Sequence changes in a minibinder modelled against a Copia-like domain

The target is a retrotransposon Copia-like N-terminal domain-containing protein from asterids, possibly represented here by a single domain.

Target sequence: MSPYYLYASGNPGQIYVSELLHDGNYGEWVNDMANALFAKNKIEFVDGTIQKPAANSPDLGHWMRGDAMVKGWLKSAMDKEIRSSVRYAKTAREIWVDLEERFGKVNAPRAYD

Starting binder: QPRRKLSKKEDPEQARITLRLVRYFREIKEYIKEIGEDVEEYEAEARRLFQAALQNHKLAAAFDEFYEKMKAKAEAKQ

Computed backbone of the complex, before any changes:
């Protein structure tokens, strides 16, 4: 299925996570979110596979809608304070990487020896 | 406060495994394209193993092994 496929409704509430993202549950949350994005054929918007097409690309409109949908799903799955902290991110990929930087490192014993 | 931070955290490795799986899934798709043979079969297997690993991290080793096989095959084509 194409990563550009979208439901007509685009409802952010269609993504299931067991709890909204907060301090202390990033590991469960990111796993739930990865599962959900994979099931929706949208994992490529966060894993770095899909880049914004050129301005004259016939894919630009589809990409913009897919990115907006994934950004919406990510934000709807966050508590209010975390959602506010990513309000100005330009892409779903930027949100994903920002969360990894903020929460993924906290759970690591060390970044690099 | 002996357990308060950890009672809401499962396994500190859980995030690291998920993030690695997501990174490897991106990379394996590129390796499969470089191989250029059996692409649909390899992509289907990659998806199956990736999903299984996301649902149960004890299955991540099978995905990692397939990732290494695809990487080696792609490198042999270059």
């Amino acid at each position: 299925m194409s990563p550009y496929y979208l439901y007509a409704s685009g409802n952010p509430g269609q993504i299931y996570v067991s709890e909204l993202l907060h301090d202390g549950n990033y590991g469960e949350w990111v796993n739930d979110m990865a599962n959900a994005l994979f099931a929706k054929n949208k994992i490529e918007f966060v894993d770095g596979t899909i880049q914004k097409p050129a301005a004259n690309s016939p894919d630009l409109g589809h990409w913009m809608r897919g990115d907006a949908m994934v950004k919406g799903w990510l934000k709807s799955a966050m508590d209010k304070e975390i959602r506010s902290s990513v309000r100005y991110a330009k892409t779903a990929r930027e949100i994903w990487v920002d969360l990894e930087e903020r929460f993924g490192k906290v759970n690591a014993p060390r970044a690099y020896d | 406060q002996p357990r308060r931070k950890l009672s809401k955290k499962e396994d500190p490795e859980q995030a690291r495994i998920t993030l690695r799986l997501v990174r490897y899934f991106r990379e394996i798709k590129e390796y499969i394209k470089e191989i250029g043979e059996d692409v649909e079969e390899y992509e289907a297997e990659a998806r199956r193993l990736f999903q299984a690993a996301l649902q149960n991290h004890k299955l991540a080793a099978a995905f990692d092994e397939f990732y290494e096989k695809m990487k080696a095959k792609a490198e042999a084509k270059q």

All structures and binding effects below are computed, and only experiments could confirm them.

Round 1 makes three binder swaps: Arg16His and Leu19Ala in helix 1, and Leu54Tyr in helix 2. Arg16 grazes target Ala108, Leu19 rests on target Glu100, and Leu54 lies against target Ala34 and Asn35, with backbone hydrogen bonds to Asn31 and Asn35. The result is a large predicted loss. The variant cannot be placed reliably, so lost packing at 19 and crowding at 54 are only possible explanations.

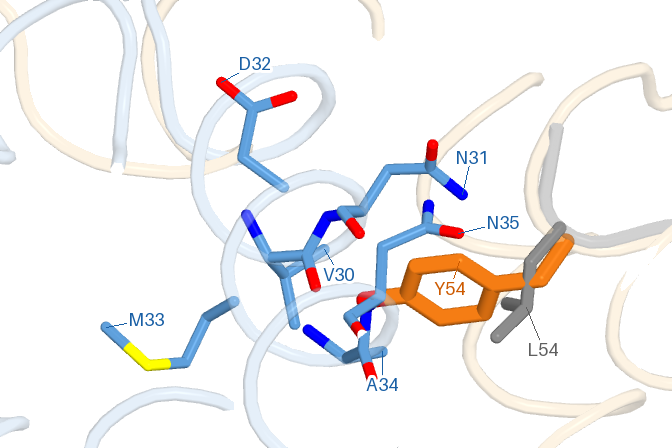
Leu54Tyr overlaid on the earlier pose near target Asn31, Ala34 and Asn35, with the old side chain gray, the new one orange and target residues blue. Dashes in these pictures mark polar contacts in a single prediction; the discussion ignores those that don't recur across predictions.

Round 2 tries Val39Ala at a helix 2 position with no stable target contact. Predicted binding is essentially unchanged. Alanine also stays clear of the target, and although binder Arg47 gains a salt bridge to target Glu44, the starting design remains the parent sequence.

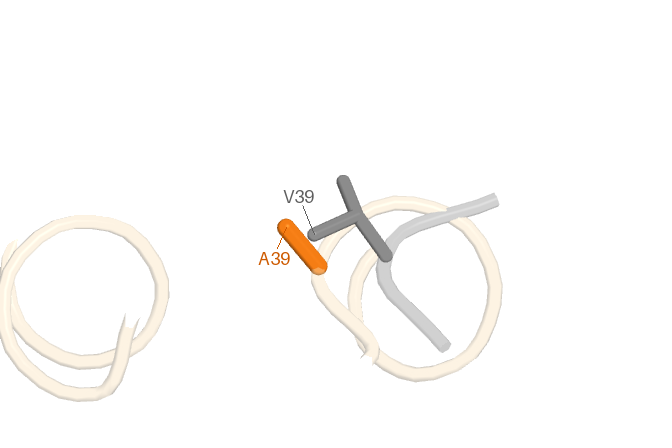
Val39Ala, with no target residue close enough to draw.

Round 3 reverses a charge in helix 1 with Lys9Glu, where lysine brushes target Gly24. The variant outperforms in silico and becomes the parent sequence. Glu9 has no lasting contact, but binder Leu6 now packs against target Glu28, while binder Asp11 meets target Asn25 and hydrogen-bonds to the Tyr26 backbone. The benefit may therefore be indirect, through better seating of this end of the helix.

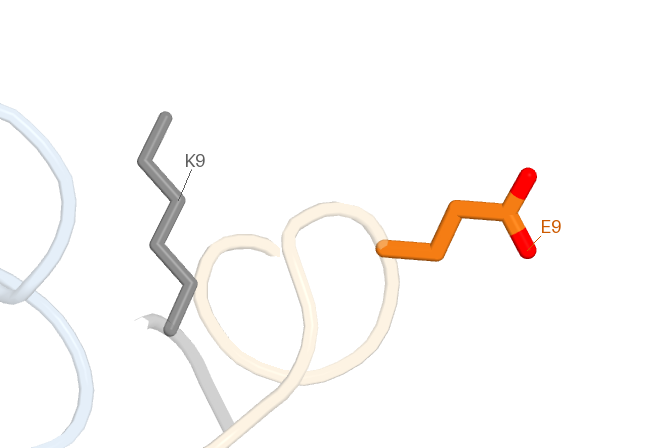
Lys9Glu, with the old binder overlaid on the new pose and no target residue close enough to draw.

Round 4 introduces Asp11Trp in helix 1. The aspartate sits against target Asn25 and Gly27 and hydrogen-bonds to the backbone of Tyr26, Gly27 and Glu28. The swap is predicted to impair binding severely. Tryptophan touches target Tyr26 and Gly27 but makes none of those bonds. Aspartate probably caps the target helix that begins here, accepting bonds from its exposed backbone NH groups as an indole cannot.

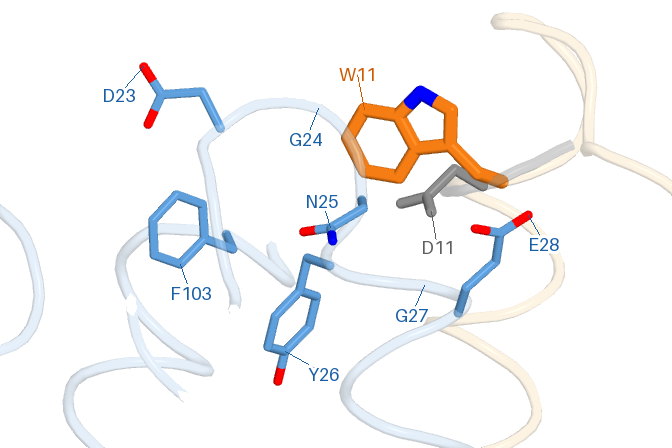
Asp11Trp beside target Asn25, Tyr26, Gly27 and Glu28.

Round 5 replaces the same backbone-bonding aspartate through Asp11Tyr. A much weaker binder is expected. Tyrosine touches only target Gly27, and binder Leu6 leaves target Glu28. Despite its hydroxyl, the ring seems too long and rigid to form the cap.

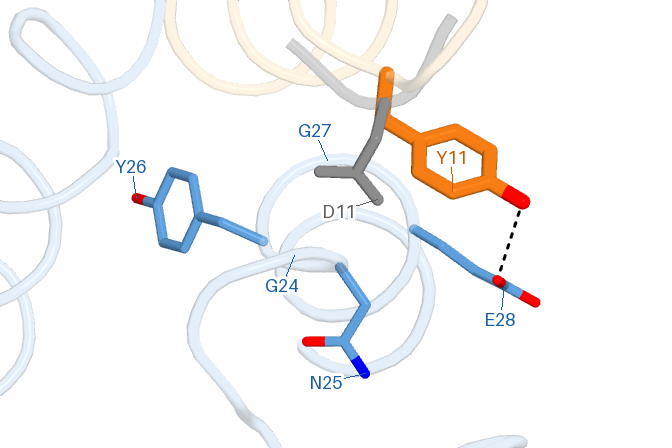
Asp11Tyr beside target Asn25, Tyr26, Gly27 and Glu28.

Round 6 combines Pro2Ile in the N-terminal loop, Arg16Lys in helix 1 and Arg47Thr in helix 2. Of the old residues, only Arg47 holds a contact, with target Phe38. The variant underperforms in silico. Thr47 still reaches Phe38 and Lys16 skims target Gly104 and Ala108. Binder Gln14 loses target Gly27 and Asn31, and Lys29 its bond to target Thr49, which may matter but cannot be traced to one swap.

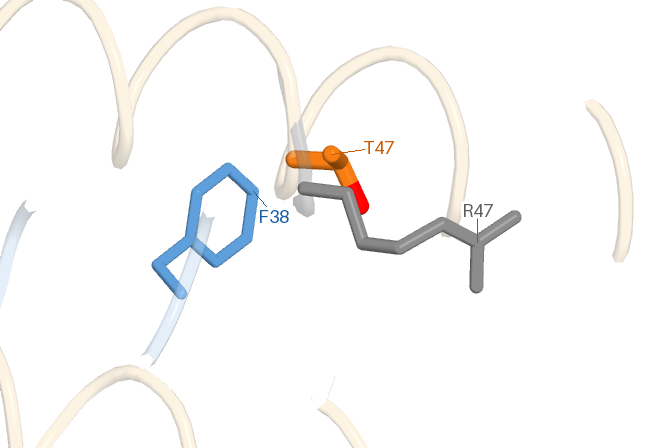
Arg47Thr beside target Phe38.

Round 7 brings Arg4Lys in the N-terminal loop, Asp11Asn, and Phe50Ile in helix 2. Arg4 lightly touches target Glu28, Asp11 bonds to the target backbone, and Phe50 packs against target Phe38. Together they give a predicted loss. Lys4 and Ile50 keep the same partners, while Asn11 bonds to target Gly27 and Glu28 but not Tyr26. Losing the aromatic pairing with Phe38 may contribute.

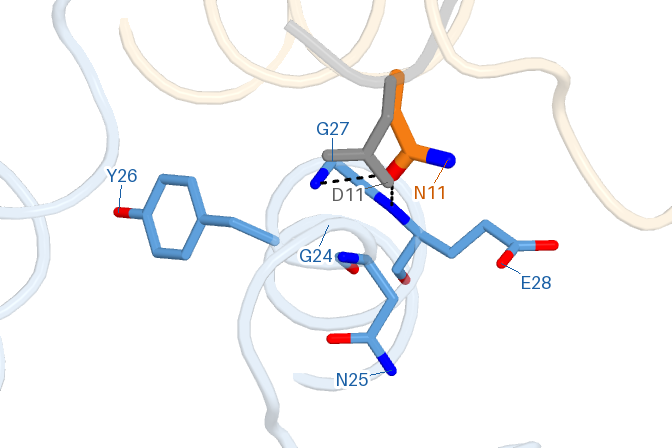
Asp11Asn near target Asn25 through Glu28.

Round 8 tests Arg26Lys in helix 1 with Arg47Tyr and Leu54Phe in helix 2. The old side chains lie, respectively, on target Asp47 and Gly48, on Phe38, and on Ala34 and Asn35. The set is predicted to impair binding greatly. Lys26 and Tyr47 retain their partners, but Phe54 keeps only target Ala34 and loses both backbone hydrogen bonds. A ring may hold the helices apart here, though its effect is not isolated.

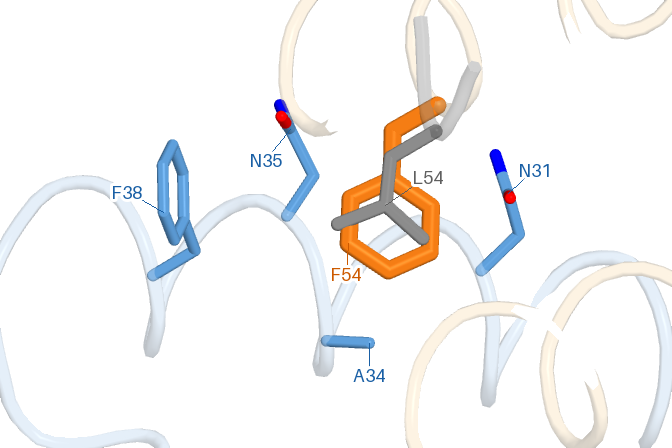
Leu54Phe beside target Asn31, Ala34, Asn35 and Phe38.

Round 9 makes Pro2Leu, Ala15Asn and Arg26Lys. Pro2 is free of the target, Ala15 in helix 1 touches target Tyr26, and Arg26 lies over target Asp47 and Gly48. The variant underperforms by a wide margin in silico. Lys26 keeps its contacts, but Asn15 bonds to the target Gly27 backbone, the binder shifts, and Asp11 loses its bonds to target Tyr26 and Gly27. Asparagine may be competing with the cap.

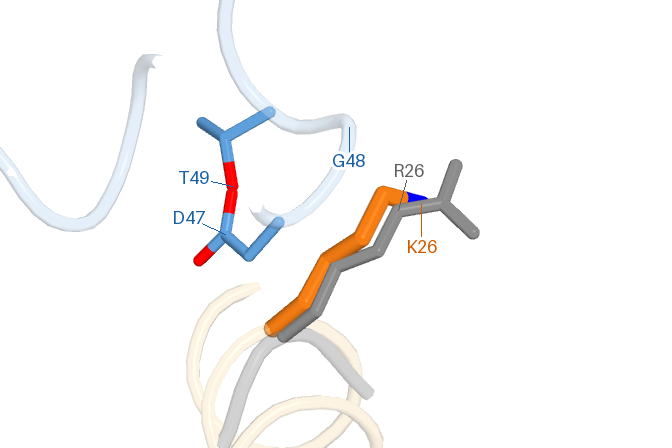
Arg26Lys beside target Asp47, Gly48 and Thr49.

Round 10 applies Lys29His, Phe50Val and Leu54Thr. Lys29 in helix 1 forms salt bridges with target Glu44 and Asp47 and a hydrogen bond to Thr49, while Phe50 covers target Phe38 and Leu54 covers Ala34 and Asn35. A large loss is predicted. His29, shorter and mostly neutral, loses all those contacts. Val50 still touches Phe38, and Thr54 bonds to target Asn31 and Asn35 but leaves Ala34. Lost charge pairing and thinner packing are both plausible causes.

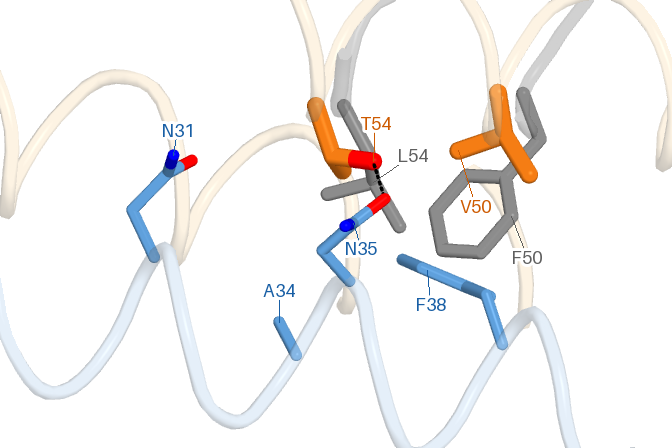
Leu54Thr and Phe50Val near target Asn31, Ala34, Asn35 and Phe38.

Round 11 joins Pro12Asp and Gln14Leu in helix 1 with Lys73Leu in helix 3. Pro12 grazes target Val106, Gln14 rests on target Gly27 and Asn31, and Lys73 makes no steady contact. The set is predicted to improve binding and becomes the parent sequence. Asp12 packs against Val106, Leu14 adds target Glu28 to its contacts, and Leu73 stays off the interface. Closer packing may help, but no single swap can be credited.

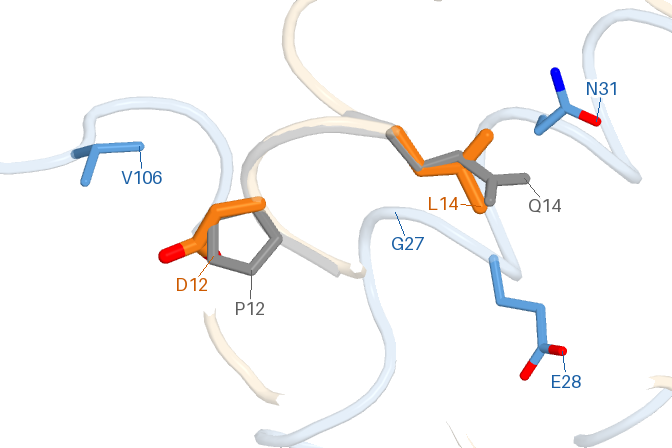
Gln14Leu and Pro12Asp with target Gly27, Glu28, Asn31 and Val106.

Round 12 tries Pro2Tyr alone, at a loop position that does not engage the target. The variant performs on a par with the parent sequence in silico and is not kept. Tyrosine finds no partner either, consistent with a permissive position.

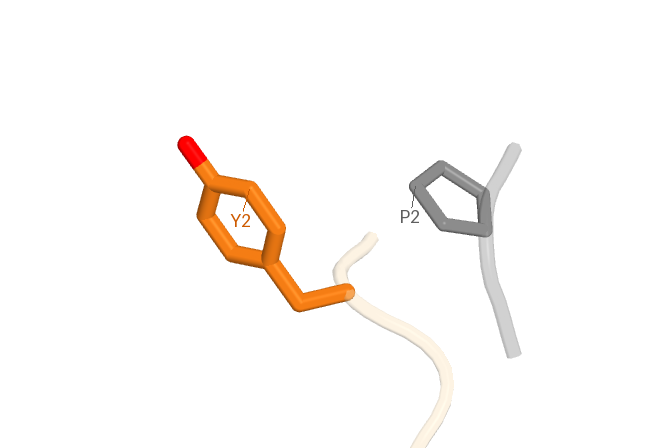
Pro2Tyr, with the old binder overlaid on the new pose and no target residue close enough to draw.

Round 13 alters helix 1 through Leu14His, Thr18Phe and Arg26Leu. Leu14 contacts target Gly27, Glu28 and Asn31, Thr18 packs on target Val30 and Asn31 and hydrogen-bonds to the latter, and Arg26 covers target Asp47 and Gly48. The variant is expected to be a far weaker binder. No reliable placement emerges, so the cause is uncertain, though phenylalanine lacks threonine's hydroxyl and may not fit its space.

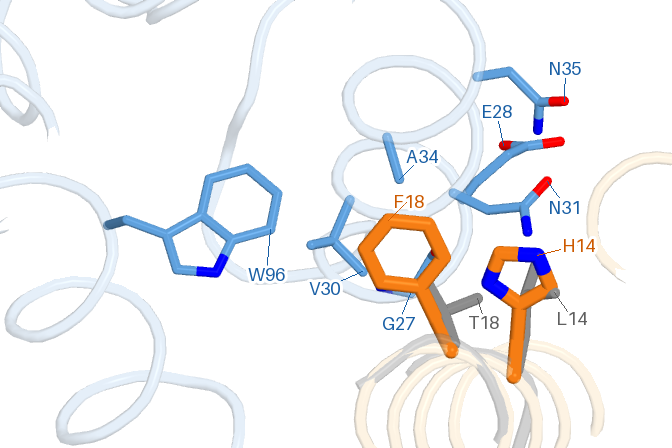
Thr18Phe and Leu14His overlaid on the earlier pose near target Gly27, Glu28, Val30 and Asn31.

Round 14 makes Pro2Lys, Leu14Gln and Phe25Tyr. Pro2 has no partner, Leu14 spans target Gly27, Glu28 and Asn31, and Phe25 in helix 1 packs against target Phe38 and Ile43. Predicted binding holds level, and the parent sequence stays. Tyr25 preserves the aromatic packing, while Gln14 gives up Glu28, suggesting that leucine alone may not explain the gain in round 11.

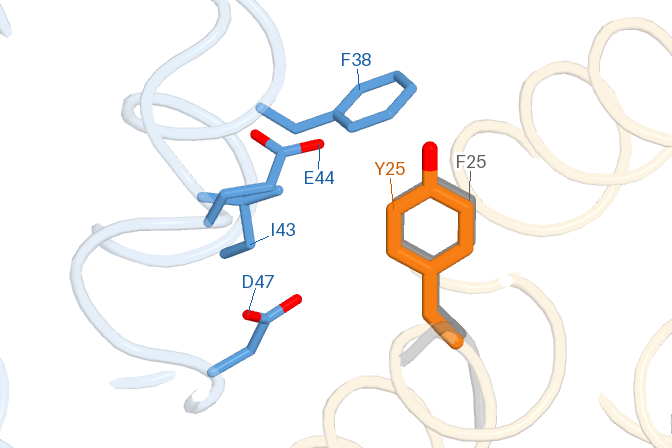
Phe25Tyr beside target Phe38, Ile43, Glu44 and Asp47.

Round 15 tests Arg26Phe, Lys29Ile and Gln55Glu. Arg26 and Lys29 face the acidic patch around target Asp47, and Gln55 in helix 2 brushes target Asn35. The outcome is a predicted loss. Glu55 remains peripheral and Phe26 spreads over target Ile43, Glu44, Asp47 and Thr49, but Ile29 makes no stable contact. Added packing apparently fails to replace positive charge opposite these carboxylates.

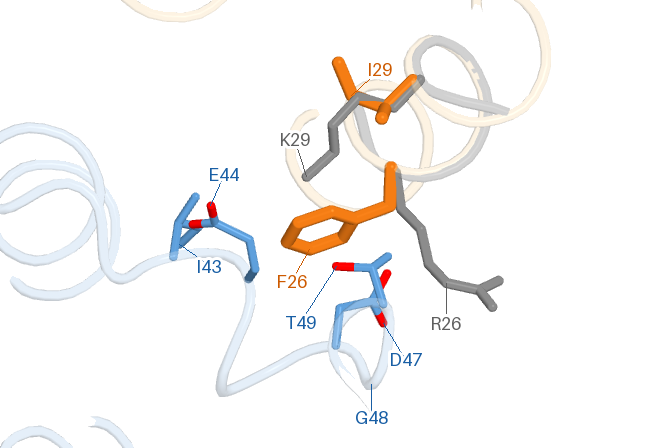
Arg26Phe and Lys29Ile near target Ile43, Glu44, Asp47 and Thr49.

Round 16 introduces Asp11Asn, Ile17Thr and Tyr24His in helix 1, where only the capping Asp11 engages the target. No appreciable change in binding is predicted, and the swaps are dropped. Thr17 and His24 remain off the interface. Asn11 bonds to the backbone of target Tyr26 and Gly27, so its similarly shaped amide seems an adequate substitute.

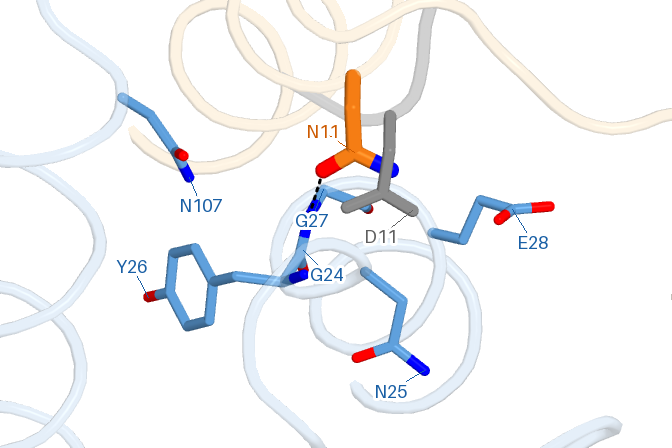
Asp11Asn near target Gly24 through Glu28 and Asn107.

Round 17 combines Ala15His, Arg47His and Phe50Tyr. Ala15 touches target Tyr26, and the other two residues lie on target Phe38. In silico, the variant underperforms badly. His15 adds packing and a hydrogen bond to the backbone of target Gly104, His47 and Tyr50 both keep Phe38, and binder Asp12 leaves target Val106. These contacts do not account for so large a drop.

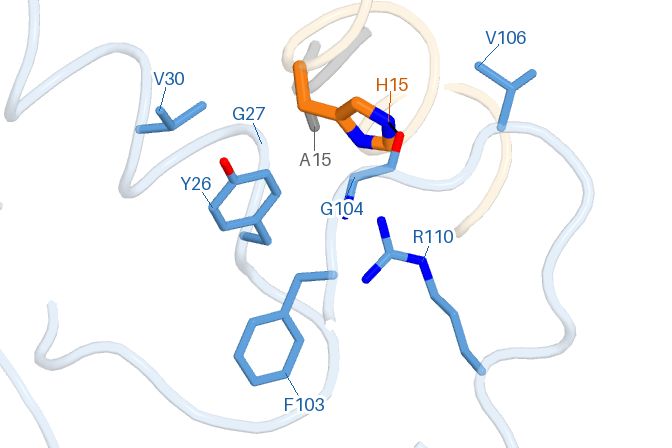
Ala15His among target Tyr26, Gly27, Gly104 and Val106.

Round 18 makes Ala15Ile alone, replacing the methyl group that touches target Tyr26. Neither gain nor loss is predicted, so alanine stays. Isoleucine also reaches target Gly27, Gly104 and Val106, while binder Leu14 loses target Asn31. The site evidently has room for a larger nonpolar group, without a net predicted benefit.

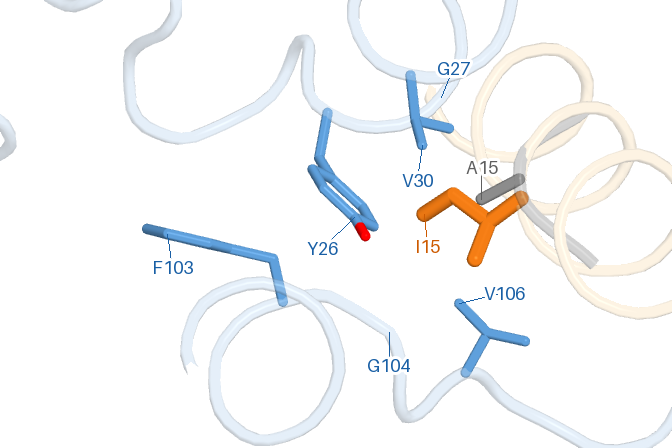
Ala15Ile among target Tyr26, Gly27, Gly104 and Val106.

Round 19 applies Asp11Asn, Asp38Gly in a loop, and His57Pro in helix 3. Asp11 caps the target helix, Asp38 has no partner, and His57 hydrogen-bonds to target Asn31. The variant is expected to bind about as well as the parent sequence and is not adopted. Asn11 keeps its bond to target Gly27, while Gly38 and Pro57 make no steady contact, so the histidine bond appears dispensable.

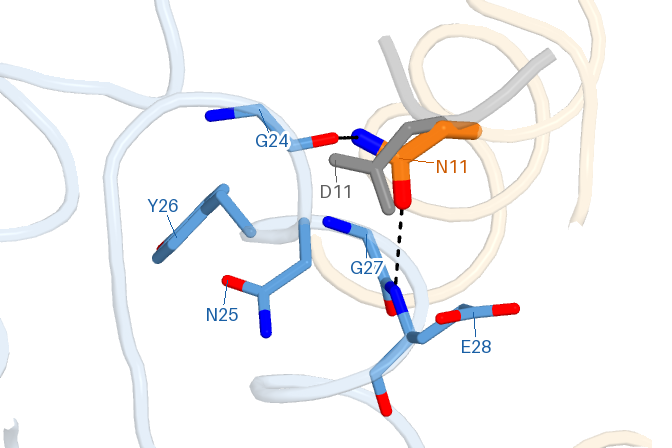
Asp11Asn beside target Asn25, Tyr26, Gly27 and Glu28.

The best design overall comes from round 11 and carries Lys9Glu, Pro12Asp, Gln14Leu and Lys73Leu. It outperforms the start in silico, and its interface is modelled with confidence.

Final binder: QPRRKLSKEEDDELARITLRLVRYFREIKEYIKEIGEDVEEYEAEARRLFQAALQNHKLAAAFDEFYEKMKALAEAKQ

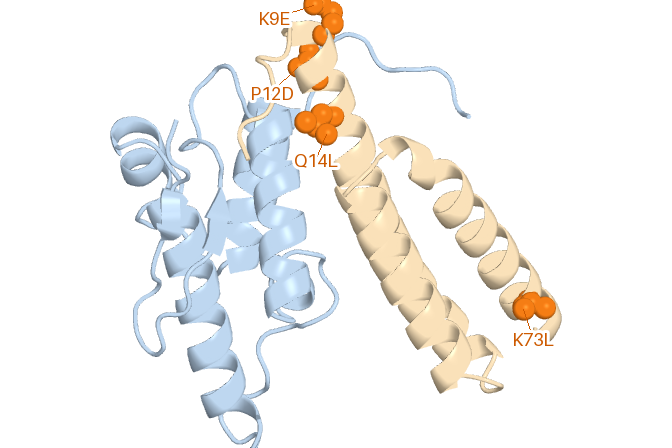
The final complex, with the target pale blue, the binder pale orange and side chains that differ from the start as orange spheres.

The predictions favor a short hydrogen-bond acceptor at binder position 11, aspartate or possibly asparagine, against the backbone of target Tyr26 to Glu28. Aromatic residues there are the clearest thing to avoid. They also favor Glu9 over lysine, the Asp12, Leu14 and Leu73 set, and alanine or isoleucine at 15 against target Tyr26.

The remaining preferences rest on combined swaps and are less certain. They point to keeping binder Arg26 and Lys29 positively charged near target Glu44 and Asp47, and to covering target Phe38 with Arg47, Phe50 and an aromatic residue at 25. They also support keeping Leu19 on target Glu100, a small polar Thr18 at target Asn31, and Leu54 at target Ala34 and Asn35. Rings at 18 or 54 and polar residues at 15 appear only in variants with large predicted losses, and extra contacts alone do not ensure a predicted gain.